A binder for the hydroxyacid dehydrogenase of Vulcanisaeta faced a chemically mixed surface. The site was built largely from loops, with proline, valine and an aromatic ring lying among threonine hydroxyls, charged side chains and accessible backbone. Nonpolar groups generally gain from being covered, whereas polar groups give up their hydrogen bonds to water when buried, and a small helical protein had to accommodate both at once.

The target had this sequence: MRILVTVPLTDPDVGPQAMKMLSEVGEVDVRPVTTEQLREIIGDYDAVIVSVWHRITRDVIDAGRKLRVIGTASVGTDHIDVEYAESRGIKVVSAAGASTYSVAEFTFGLLLMMVKRIPENMNRVRGGEWGSLLTPGIELFGKALGVIGFGRIGSYVASIANAFRMRVFAYDPFVDREKFIEVNAVRSENIDDLLKQSDFITIHTSLTRESKSLIGRREVGLMKDGVFIVNTARGEVVDEYAILDGLRNGKIAGYATDVLTGEPPTEESSPLLRAFKRGEIPNLFVTSHIAGVTRESVKRYTLYVVKGVRDALMVIRR

The starting design, a minibinder of 64 residues, had this one: MEWKATFESMAELAAELLKKNGLNELYLIILEEHMTADQYERSVKAKSKEEFLEVMQEILDRIR

Predicted complex (target, then binder):
């Protein structure tokens, strides 16, 4: 079997492990290629490992005449026509779970940073103040956390929230009741009940037709006055104008997000980016899609996909 | 100039750029995470070190 790897294997820890695993099932070619170059050579390979830099459309898949496995060194597969690949008998493997701990920890990093007023106080100290104008923070203890999306990340967030002694309400219509019980979360039958009960809301849904603008003006209107919201999922899951209005009128006490509409965002694609850069909204916090970026998770993106591709090829060989 | 785009040569050159800017090698992770598909294609097609570094500098300028 021949395997093309068009993601870096230059990490001295990860590279040798990845090569060892793949060499168990085939001959490994490691080289950077564009999507266009990939289309030209993919017919020579039984498996390929790509990244979000590649667009694996129907025409690329069709050129893969003996292709059996597509791996991607990412959790998401938006850049791959998965349905078409599977219809052709091609297995798609992602680095599922590689960023779970990193994103869940970052979600609490944003939440705590925001509710403890950390950047404000650090800035006051930089300006020569000491304790004299301290605005009190808010404790998580005993408060209600609404978790929207209850997959790997959302359920781990719930697990962490239990250690903070929070009351956890979770909404995910595609997740079995047993998973909620495992992490002591109350399953909300509908999103509206979760919105009405929550002091803090975290968002962990994938982007679909159904989840686009899931949080709009109606949903914000159902929230408790003074709610805090953290988004580490996708920018398009919220209506950014609805969030901005809520921040301006005090309905939303704070919004911290690692994601924005139209990434890489511009001031035209994201009204939240525009407001943030102008300093107009002091209770708005933006990071640049780094929640899944840690020393540990970046190694897992490669190792997880490599293991998944090796395992898939081992099954096919049987 | 006989520069060939391999993952090794790209990583070495990006690391040199980061060092010149007072940034450590952990920024290689950040450059990769913020590289667009178009920037990836341009970096792979680069015919010289200078062309490759232009792409890396674009990414660095955007995130700084």
């Amino acid at each position: 079997m021949r395997i093309l790897v068009t993601v870096p294997l230059t990490d001295p820890d990860v590279g040798p492990q990845a090569m060892k695993m793949l060499s168990e099932v085939g001959e490994v070619d490691v080289r950077p290629v564009t999507t266009e170059q990939l289309r030209e050579i993919i017919g020579d390979y039984d498996a390929v490992i790509v990244s979000v830099w590649h667009r694996i459309t129907r025409d690329v898949i069709d050129a893969g005449r003996k292709l059996r496995v597509i791996g991607t060194a990412s959790v998401g597969t938006d850049h791959i026509d998965v349905e078409y690949a599977e219809s052709r008998g091609i297995k798609v493997v992602s680095a599922a779970g590689a960023s779970t701990y990193s994103v869940a920890e970052f979600t609490f990093g944003l939440l705590l940073m925001m509710v403890k007023r950390i950047p404000e106080n650090m800035n006051r100290v930089r300006g020569g103040e000491w304790g004299s104008l301290l605005t009190p923070g808010i404790e998580l203890f005993g408060k209600a956390l609404g978790v929207i999306g209850f997959g790997r990340i959302g359920s781990y967030v719930a697990s962490i929230a239990n250690a903070f002694r929070m009351r956890v309400f979770a909404y995910d219509p595609f997740v079995d009741r047993e998973k909620f019980i495992e992490v002591n979360a109350v399953r909300s039958e509908n999103i509206d009940d979760l919105l009405k009960q929550s002091d803090f809301i975290t968002i962990h849904t994938s982007l679909t037709r159904e989840s686009k603008s899931l949080i709009g003006r109606r949903e914000v209107g159902l929230m408790k006055d003074g709610v805090f919201i953290v988004n580490t999922a996708r920018g398009e899951v919220v209506d950014e104008y609805a969030i901005l209005d809520g921040l301006r009128n005090g309905k939303i006490a704070g919004y911290a997000t690692d994601v924005l509409t139209g990434e890489p965002p511009t001031e035209e694609s994201s009204p939240l980016l525009r407001a943030f850069k102008r300093g107009e909204i002091p209770n708005l916090f933006v990071t640049s899609h780094i929640a899944g970026v840690t020393r540990e998770s970046v190694k897992r993106y490669t190792l997880y996909v490599v293991k998944g591709v090796r395992d898939a090829l081992m099954v096919i060989r049987r | 100039m006989e520069w060939k785009a391999t993952f090794e040569s790209m990583a070495e050159l990006a690391a040199e750029l980061l060092k010149k800017n007072g940034l450590n090698e952990l920024y290689l992770i950040i450059l990769e995470e913020h590289m667009t598909a178009d920037q990836y294609e341009r970096s792979v097609k680069a015919k010289s070190k200078e062309e490759f570094l232009e792409v890396m500098q674009e990414i660095l300028d955007r995130i700084r």

All structures and effects on binding described here were computed, and none was measured. In each round a script made several changes to the running best, and the resulting variant was compared with it.

In the starting complex, binder F7 on the first helix lay against target T6, V7, P8, V30, R31 and P32. On the second helix, binder L26, I29 and E33 met target R295, V298 and V293, respectively. Binder E32, A37 and Y40 gathered around target W53, and the third helix continued past target T34, which was touched by binder E41, V44 and K45.

Round 1 combined F7V in the first helix with E41H in the third, and the variant was predicted to bind far worse. The phenylalanine had bridged two stretches of the target, T6 to P8 and V30 to P32, while the glutamate had rested on target T34. The variant could not be placed reliably, so its contacts were unknown. Valine was plausibly too short to span the same surface, although the histidine may have shared the blame. The starting design remained the running best.

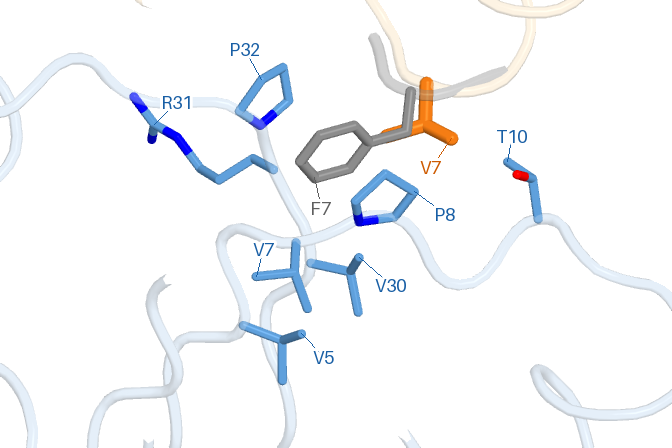
F7V is shown with the variant laid onto the earlier design's pose, the old side chain in gray, the new one in orange, and target residues including V7, P8, V30, R31 and P32 in blue. In every panel, a dashed line is a polar contact in that particular model; some don't hold up in repeat predictions, and the text doesn't count them.

Round 2 made T36F, in the loop before the third helix, and A37G, at the start of that helix; the pair was predicted to impair binding. Binder T36 had only grazed target W53, whereas A37 had sat against it. No dependable arrangement emerged for the variant. Glycine removes a methyl group and tends to loosen a helix, and a bulky ring next door might have disturbed the loop, but these possibilities could not be separated. Neither change was kept.

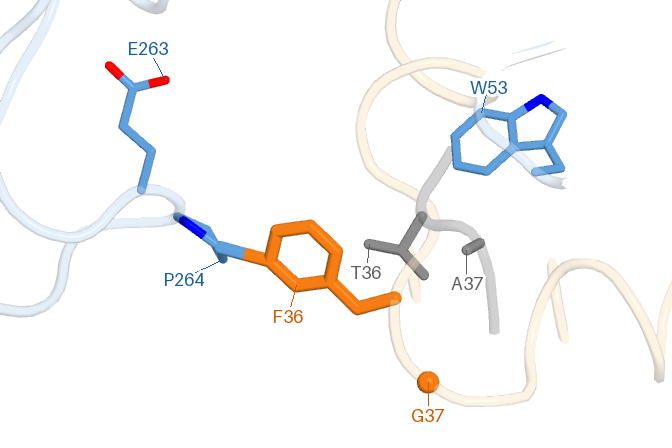
T36F and A37G are shown with target W53, E263 and P264.

Round 3 introduced L26W in the second helix and Y40F in the third, giving a design predicted to bind better. The tryptophan lay against target R295, as the leucine had. The tyrosine had formed hydrogen bonds to target T6 and the backbone of V33, and had touched V33, W53 and H54. Phenylalanine gave up the hydrogen bonds and settled against target P32, W53 and H54. An indole offers arginine a broad, electron-rich face, and losing a hydroxyl makes a ring cheaper to take out of water, so either change might have helped. Both entered the running best.

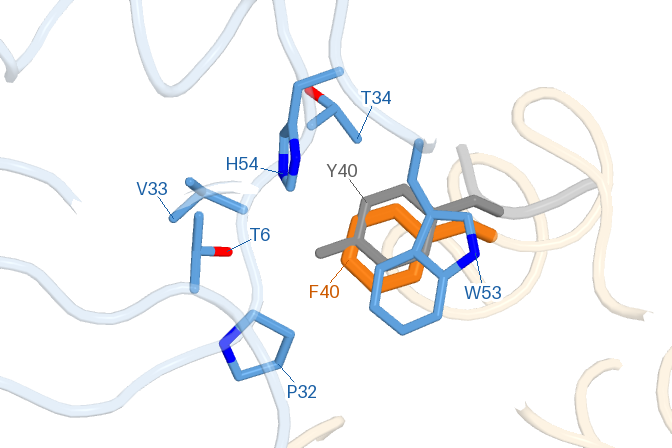
Y40F is shown with target T6, P32, V33, W53 and H54.

In round 4, E32W in the second helix and E41D in the third were together predicted to be beneficial. In the running best, binder E32 had leaned on target P8; the tryptophan reached both P8 and W53. Aspartate retained the charge at position 41 and its contact with target T34, and binder F40 picked up a contact with target V33. A large ring joining two nonpolar patches offered a reasonable explanation, though its effect was not isolated from that of the shorter acid. Both changes were carried forward.

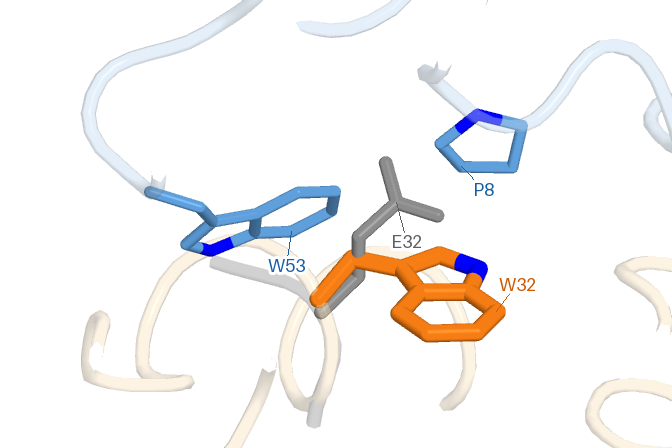
E32W is shown with target P8 and W53.

Round 5 tried A37P and K45E, both in the third helix, and the combination was predicted to be neutral. Proline met target W53 just as alanine had, and glutamate took over the lysine's contact with target T34. Proline is often tolerated in the first turn of a helix, where the backbone needs no amide hydrogen for helical bonding. The charge reversal also came at no evident cost, perhaps because a salt bridge between binder K45 and target E36, present at the start, was already absent from the running best. The variant was not adopted.

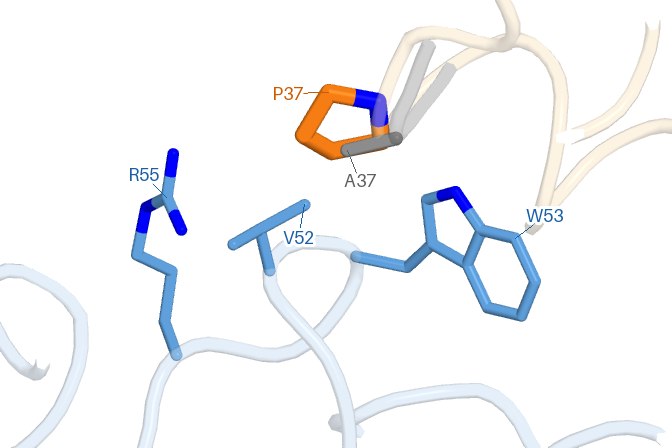
A37P is shown with target V52, W53 and R55.

Round 6 placed F7W in the first helix and V44Y in the third. By the model, this variant was far less likely to bind. Binder F7 and V44 had both touched target P32, with the valine also covering V33 and T34, and after the changes the binder had no well-defined position on the target. Enlarging two side chains around the same proline may have crowded a region that was already filled. The running best stood.

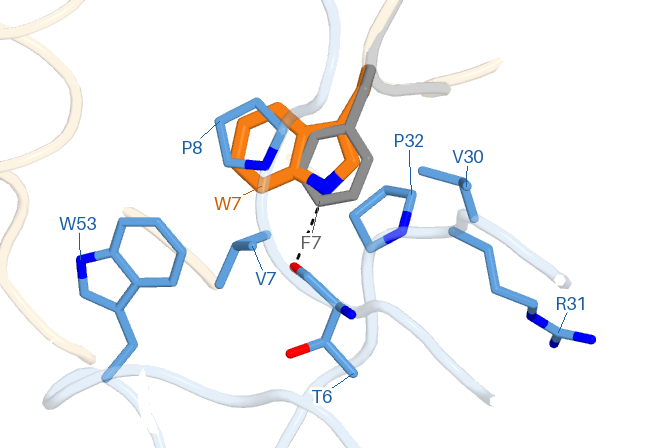
F7W is shown with target T6, V7, P8, V30, R31, P32 and W53.

Round 7 paired M35V, in the loop after the second helix, with F40M, and the pair was predicted to be strongly deleterious. Binder M35 had both lain against target W53 and made a backbone hydrogen bond to it; with valine, only the packing survived. At position 40, methionine still reached target W53 but lost P32, V33 and H54. A flexible chain seemed a poor substitute for a flat ring, and the branched valine may have shifted the loop's backbone. Both changes were discarded.

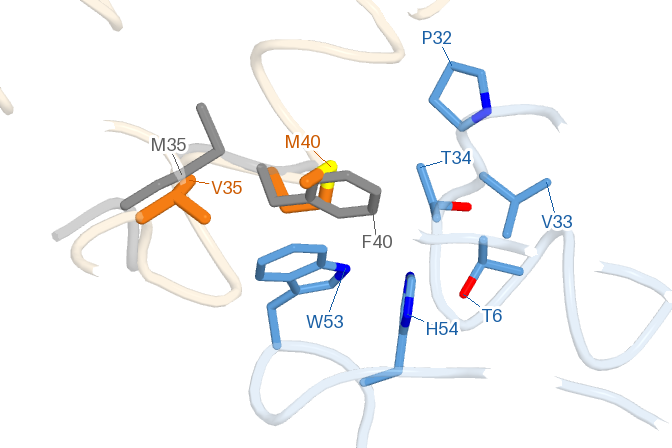
F40M and M35V are shown with target P32, V33, W53 and H54.

Round 8 brought W26D, W32E, F40Y and K49E, and the variant was predicted to bind worse. Aspartate at position 26 lost target R295 and found no lasting partner, while glutamate at position 32 kept target P8 but lost W53. Tyrosine restored the hydrogen bonds to target T6 and the V33 backbone, and binder E33 gained a contact with target V293. Position 49, in the fourth helix, stayed out of the interface. The recovered interactions apparently did not make up for exchanging two large rings for acids, and the running best was retained.

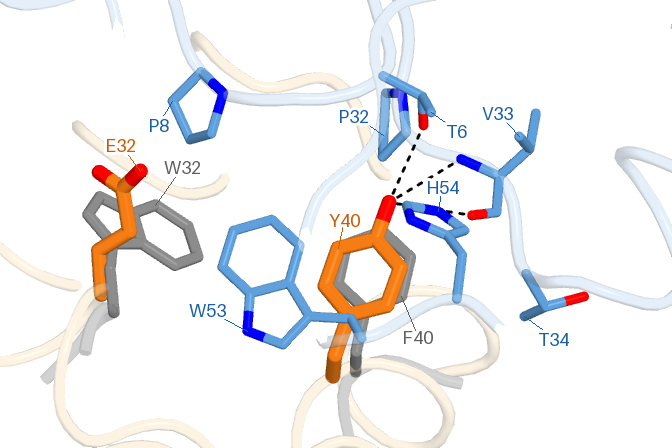
F40Y and W32E are shown with target T6, P8, V33, W53 and H54.

Round 9 combined E33Q in the second helix with F40Y, leaving predicted binding about the same. Binder E33 had rested on target V298, whereas glutamine only brushed V293, V298 and Y301. Tyrosine again traded the contact with target P32 for hydrogen bonds to T6 and the V33 backbone. Unless the two changes offset each other, tyrosine and phenylalanine were roughly equivalent here, with the hydrogen bonds perhaps just repaying the cost of burying the hydroxyl. That reading pointed tentatively to L26W as the source of the gain in round 3. The running best did not change.

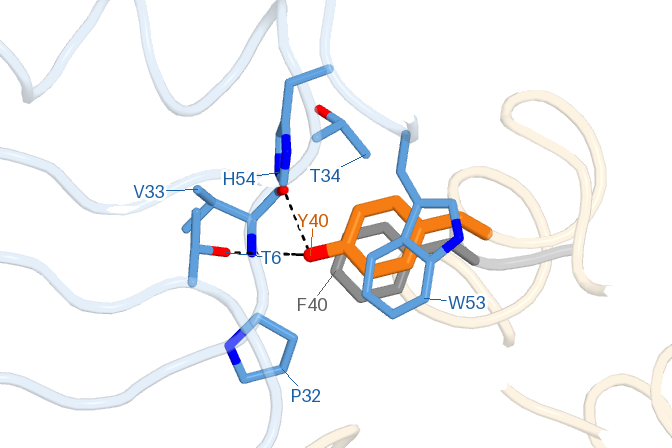
F40Y is shown with target T6, P32, V33, W53 and H54.

In round 10, the neighboring changes F40I and D41Y were predicted to impair binding severely. The phenylalanine had fitted among target P32, V33, W53 and H54, and the aspartate had touched T34. No trustworthy complex was obtained for the variant. Isoleucine is hydrophobic but branches close to the backbone and has no flat face, so this result, like that with methionine, suggested that position 40 needed an aromatic shape. The large tyrosine beside it could also have interfered. Neither change was retained.

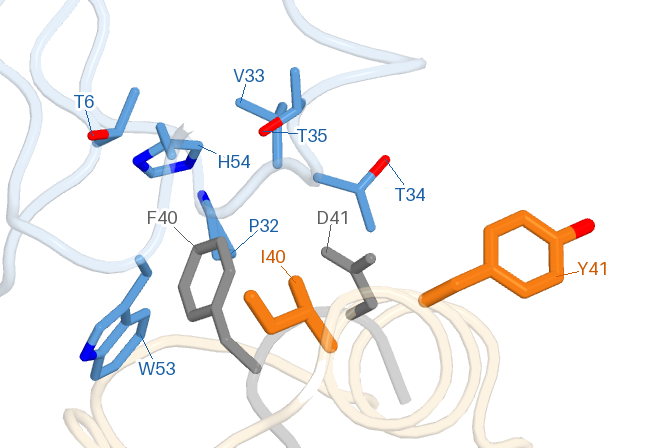
F40I and D41Y are shown with target P32, V33, T34, W53 and H54.

Round 11 made F7D and D41N, producing a design that was predicted to bind far worse. Its placement was too uncertain for contacts to be assigned. Aspartate would have put a small, strongly hydrated charge where the ring had covered target V7, P8, V30 and P32. This seemed a likelier cause than the modest exchange of an acid for an amide beside target T34, although the two were not tested apart. The running best was left as it was.

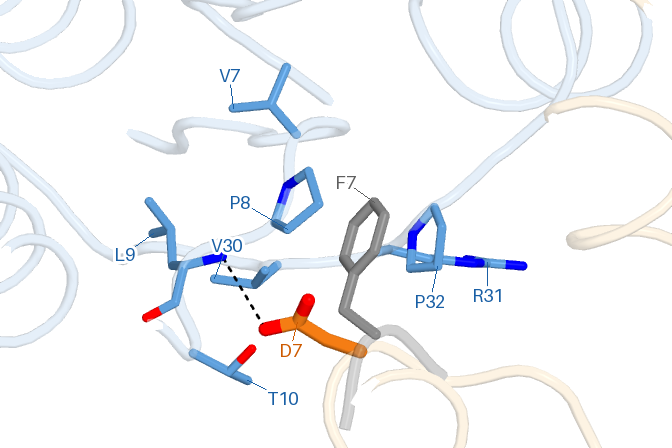
F7D is shown with target V7, P8, V30, R31 and P32.

Round 12 combined S9N and A15T in the first helix with E33M and A37P, and the set was predicted to improve binding. Positions 9 and 15 had no persistent contact with the target before or after. At position 33, a glutamate against target V298 gave way to a methionine against V293, and proline preserved the contact of position 37 with target W53. Matching a nonpolar chain to a valine was the most visible chemical gain, particularly as A37P had earlier been part of a neutral pair, but indirect effects of the other changes remained possible. All four passed into the running best.

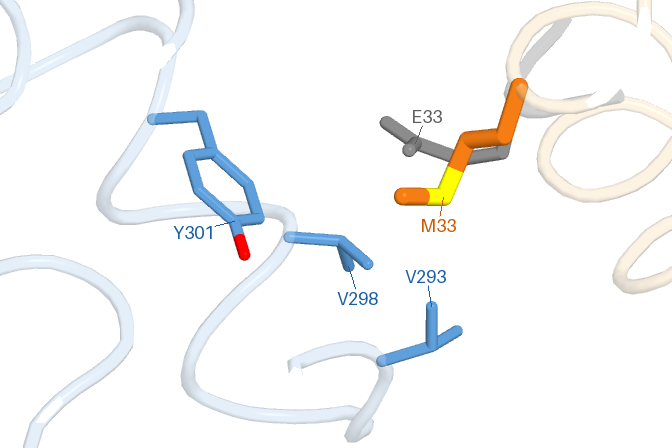
E33M is shown with target V293, V298 and Y301.

Round 13 introduced A5P, L31F, M33E and K45E, which made the design less likely to bind, by the model. Position 5, in a loop, skimmed target P32 with either residue; position 31, in the second helix, had no stable partner; and position 45 stayed against target T34. The clear difference lay at position 33, where methionine's packing against target V293 dwindled to glancing contacts with V293, V298 and Y301. This supported a preference for a nonpolar side chain there, though the proline or phenylalanine might have affected the binder's own fold. The set was dropped.

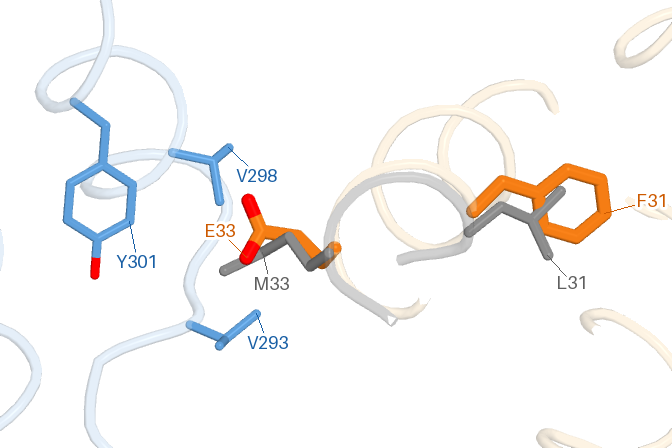
M33E and L31F are shown with target V293, V298 and Y301.

In round 14, A11Y in the first helix and F40W in the third were predicted to be deleterious. Tyrosine touched target T10, as alanine had. Tryptophan kept the contacts with target P32, V33, W53 and H54 and added a hydrogen bond to the V33 backbone, but the backbone hydrogen bond from binder M35 to target W53 disappeared. The larger ring may have gained its local interaction by displacing a neighboring one, although a cost from the tyrosine could not be excluded. The running best kept A11 and F40.

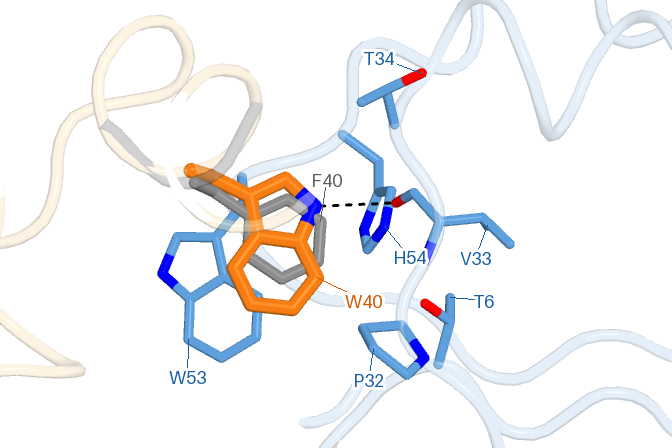
F40W is shown with target P32, V33, W53 and H54.

Round 15 reversed two charges, with E16K in the first helix and K45E in the third, and predicted binding was essentially unchanged. Neither residue at position 16 engaged the target consistently, and either residue at position 45 lay against target T34. Together with round 5, this suggested that the contact at position 45 depended little on charge, perhaps because both side chains offered a stretch of methylene groups. The changes were not carried forward.

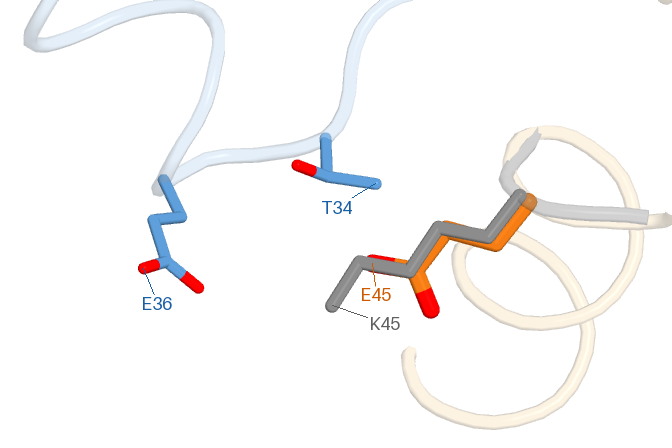
K45E is shown with target T34 and E36.

Round 16 applied M10D, M35G, P37I and F40Y, and the result was predicted to bind far worse. Binder M10, in the first helix, had covered target P32, while M35, P37 and F40 had surrounded target W53. The model found no convincing way to seat the variant. Tyrosine at position 40 had been tolerated before, so suspicion fell on the new charge near the target's proline, the loss of the loop's side chain, or the branched residue at the start of the third helix. None of the changes was kept.

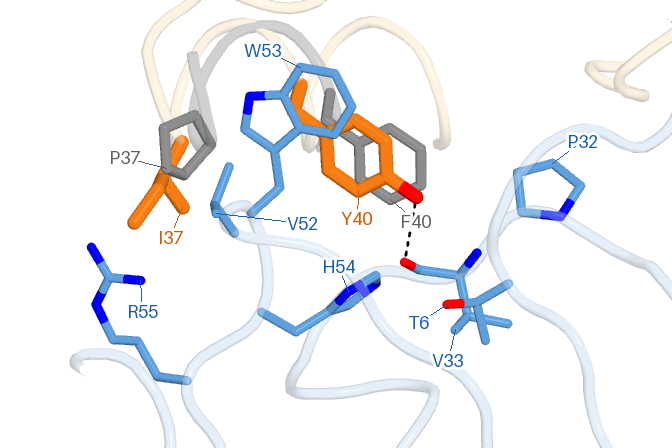
F40Y and P37I are shown with target T6, P32, V33, V52, W53 and H54.

The best design overall was the one from round 12, which carried S9N, A15T, L26W, E32W, E33M, A37P, Y40F and E41D. It was predicted to bind far better than the starting design, and its interface was modelled with confidence.

Its sequence was: MEWKATFENMAELATELLKKNGLNEWYLIILWMHMTPDQFDRSVKAKSKEEFLEVMQEILDRIR

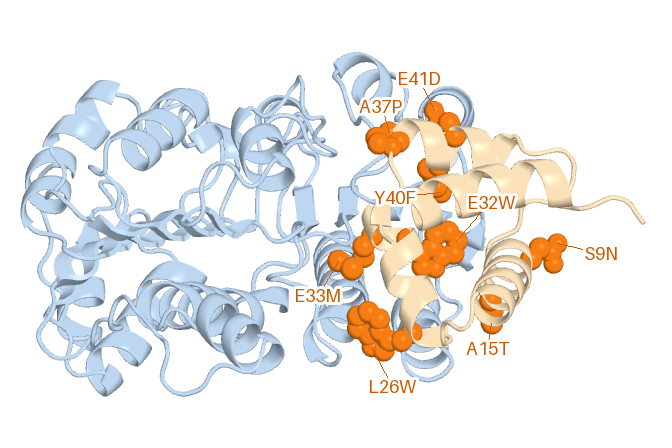
The whole final complex is shown with the target in pale blue, the binder in pale orange, and the side chains that differ from the start as orange spheres.

The predictions favored broad nonpolar coverage of target P8, P32 and W53, with the caveat that every change had been judged in company with others. Binder positions 7 and 40 appeared to carry the interface. Position 7 was best left as phenylalanine, since variants with a smaller, larger or charged residue there all had far poorer predicted binding. Position 40 suited phenylalanine or tyrosine, whereas variants with tryptophan fared worse and those with methionine or isoleucine far worse. Around target W53, the favored arrangement was tryptophan at binder position 32, methionine with its backbone hydrogen bond at 35, and a compact alanine or proline at 37.

Toward the edges, the predictions favored tryptophan at binder position 26 against target R295 and methionine at 33 against target V293, with binder M10 and V44 retained over target P32. A short acid served at binder position 41, and position 45 accepted either charge. The model's results argued against acids at binder positions 7, 10, 26, 32 and 33, glycine at 35 or 37, and bulky rings at 11, 36, 41 or 44. Added hydrogen bonds brought no evident predicted advantage, and the designs expected to bind best were those whose nonpolar side chains matched the size and shape of the surface beneath them.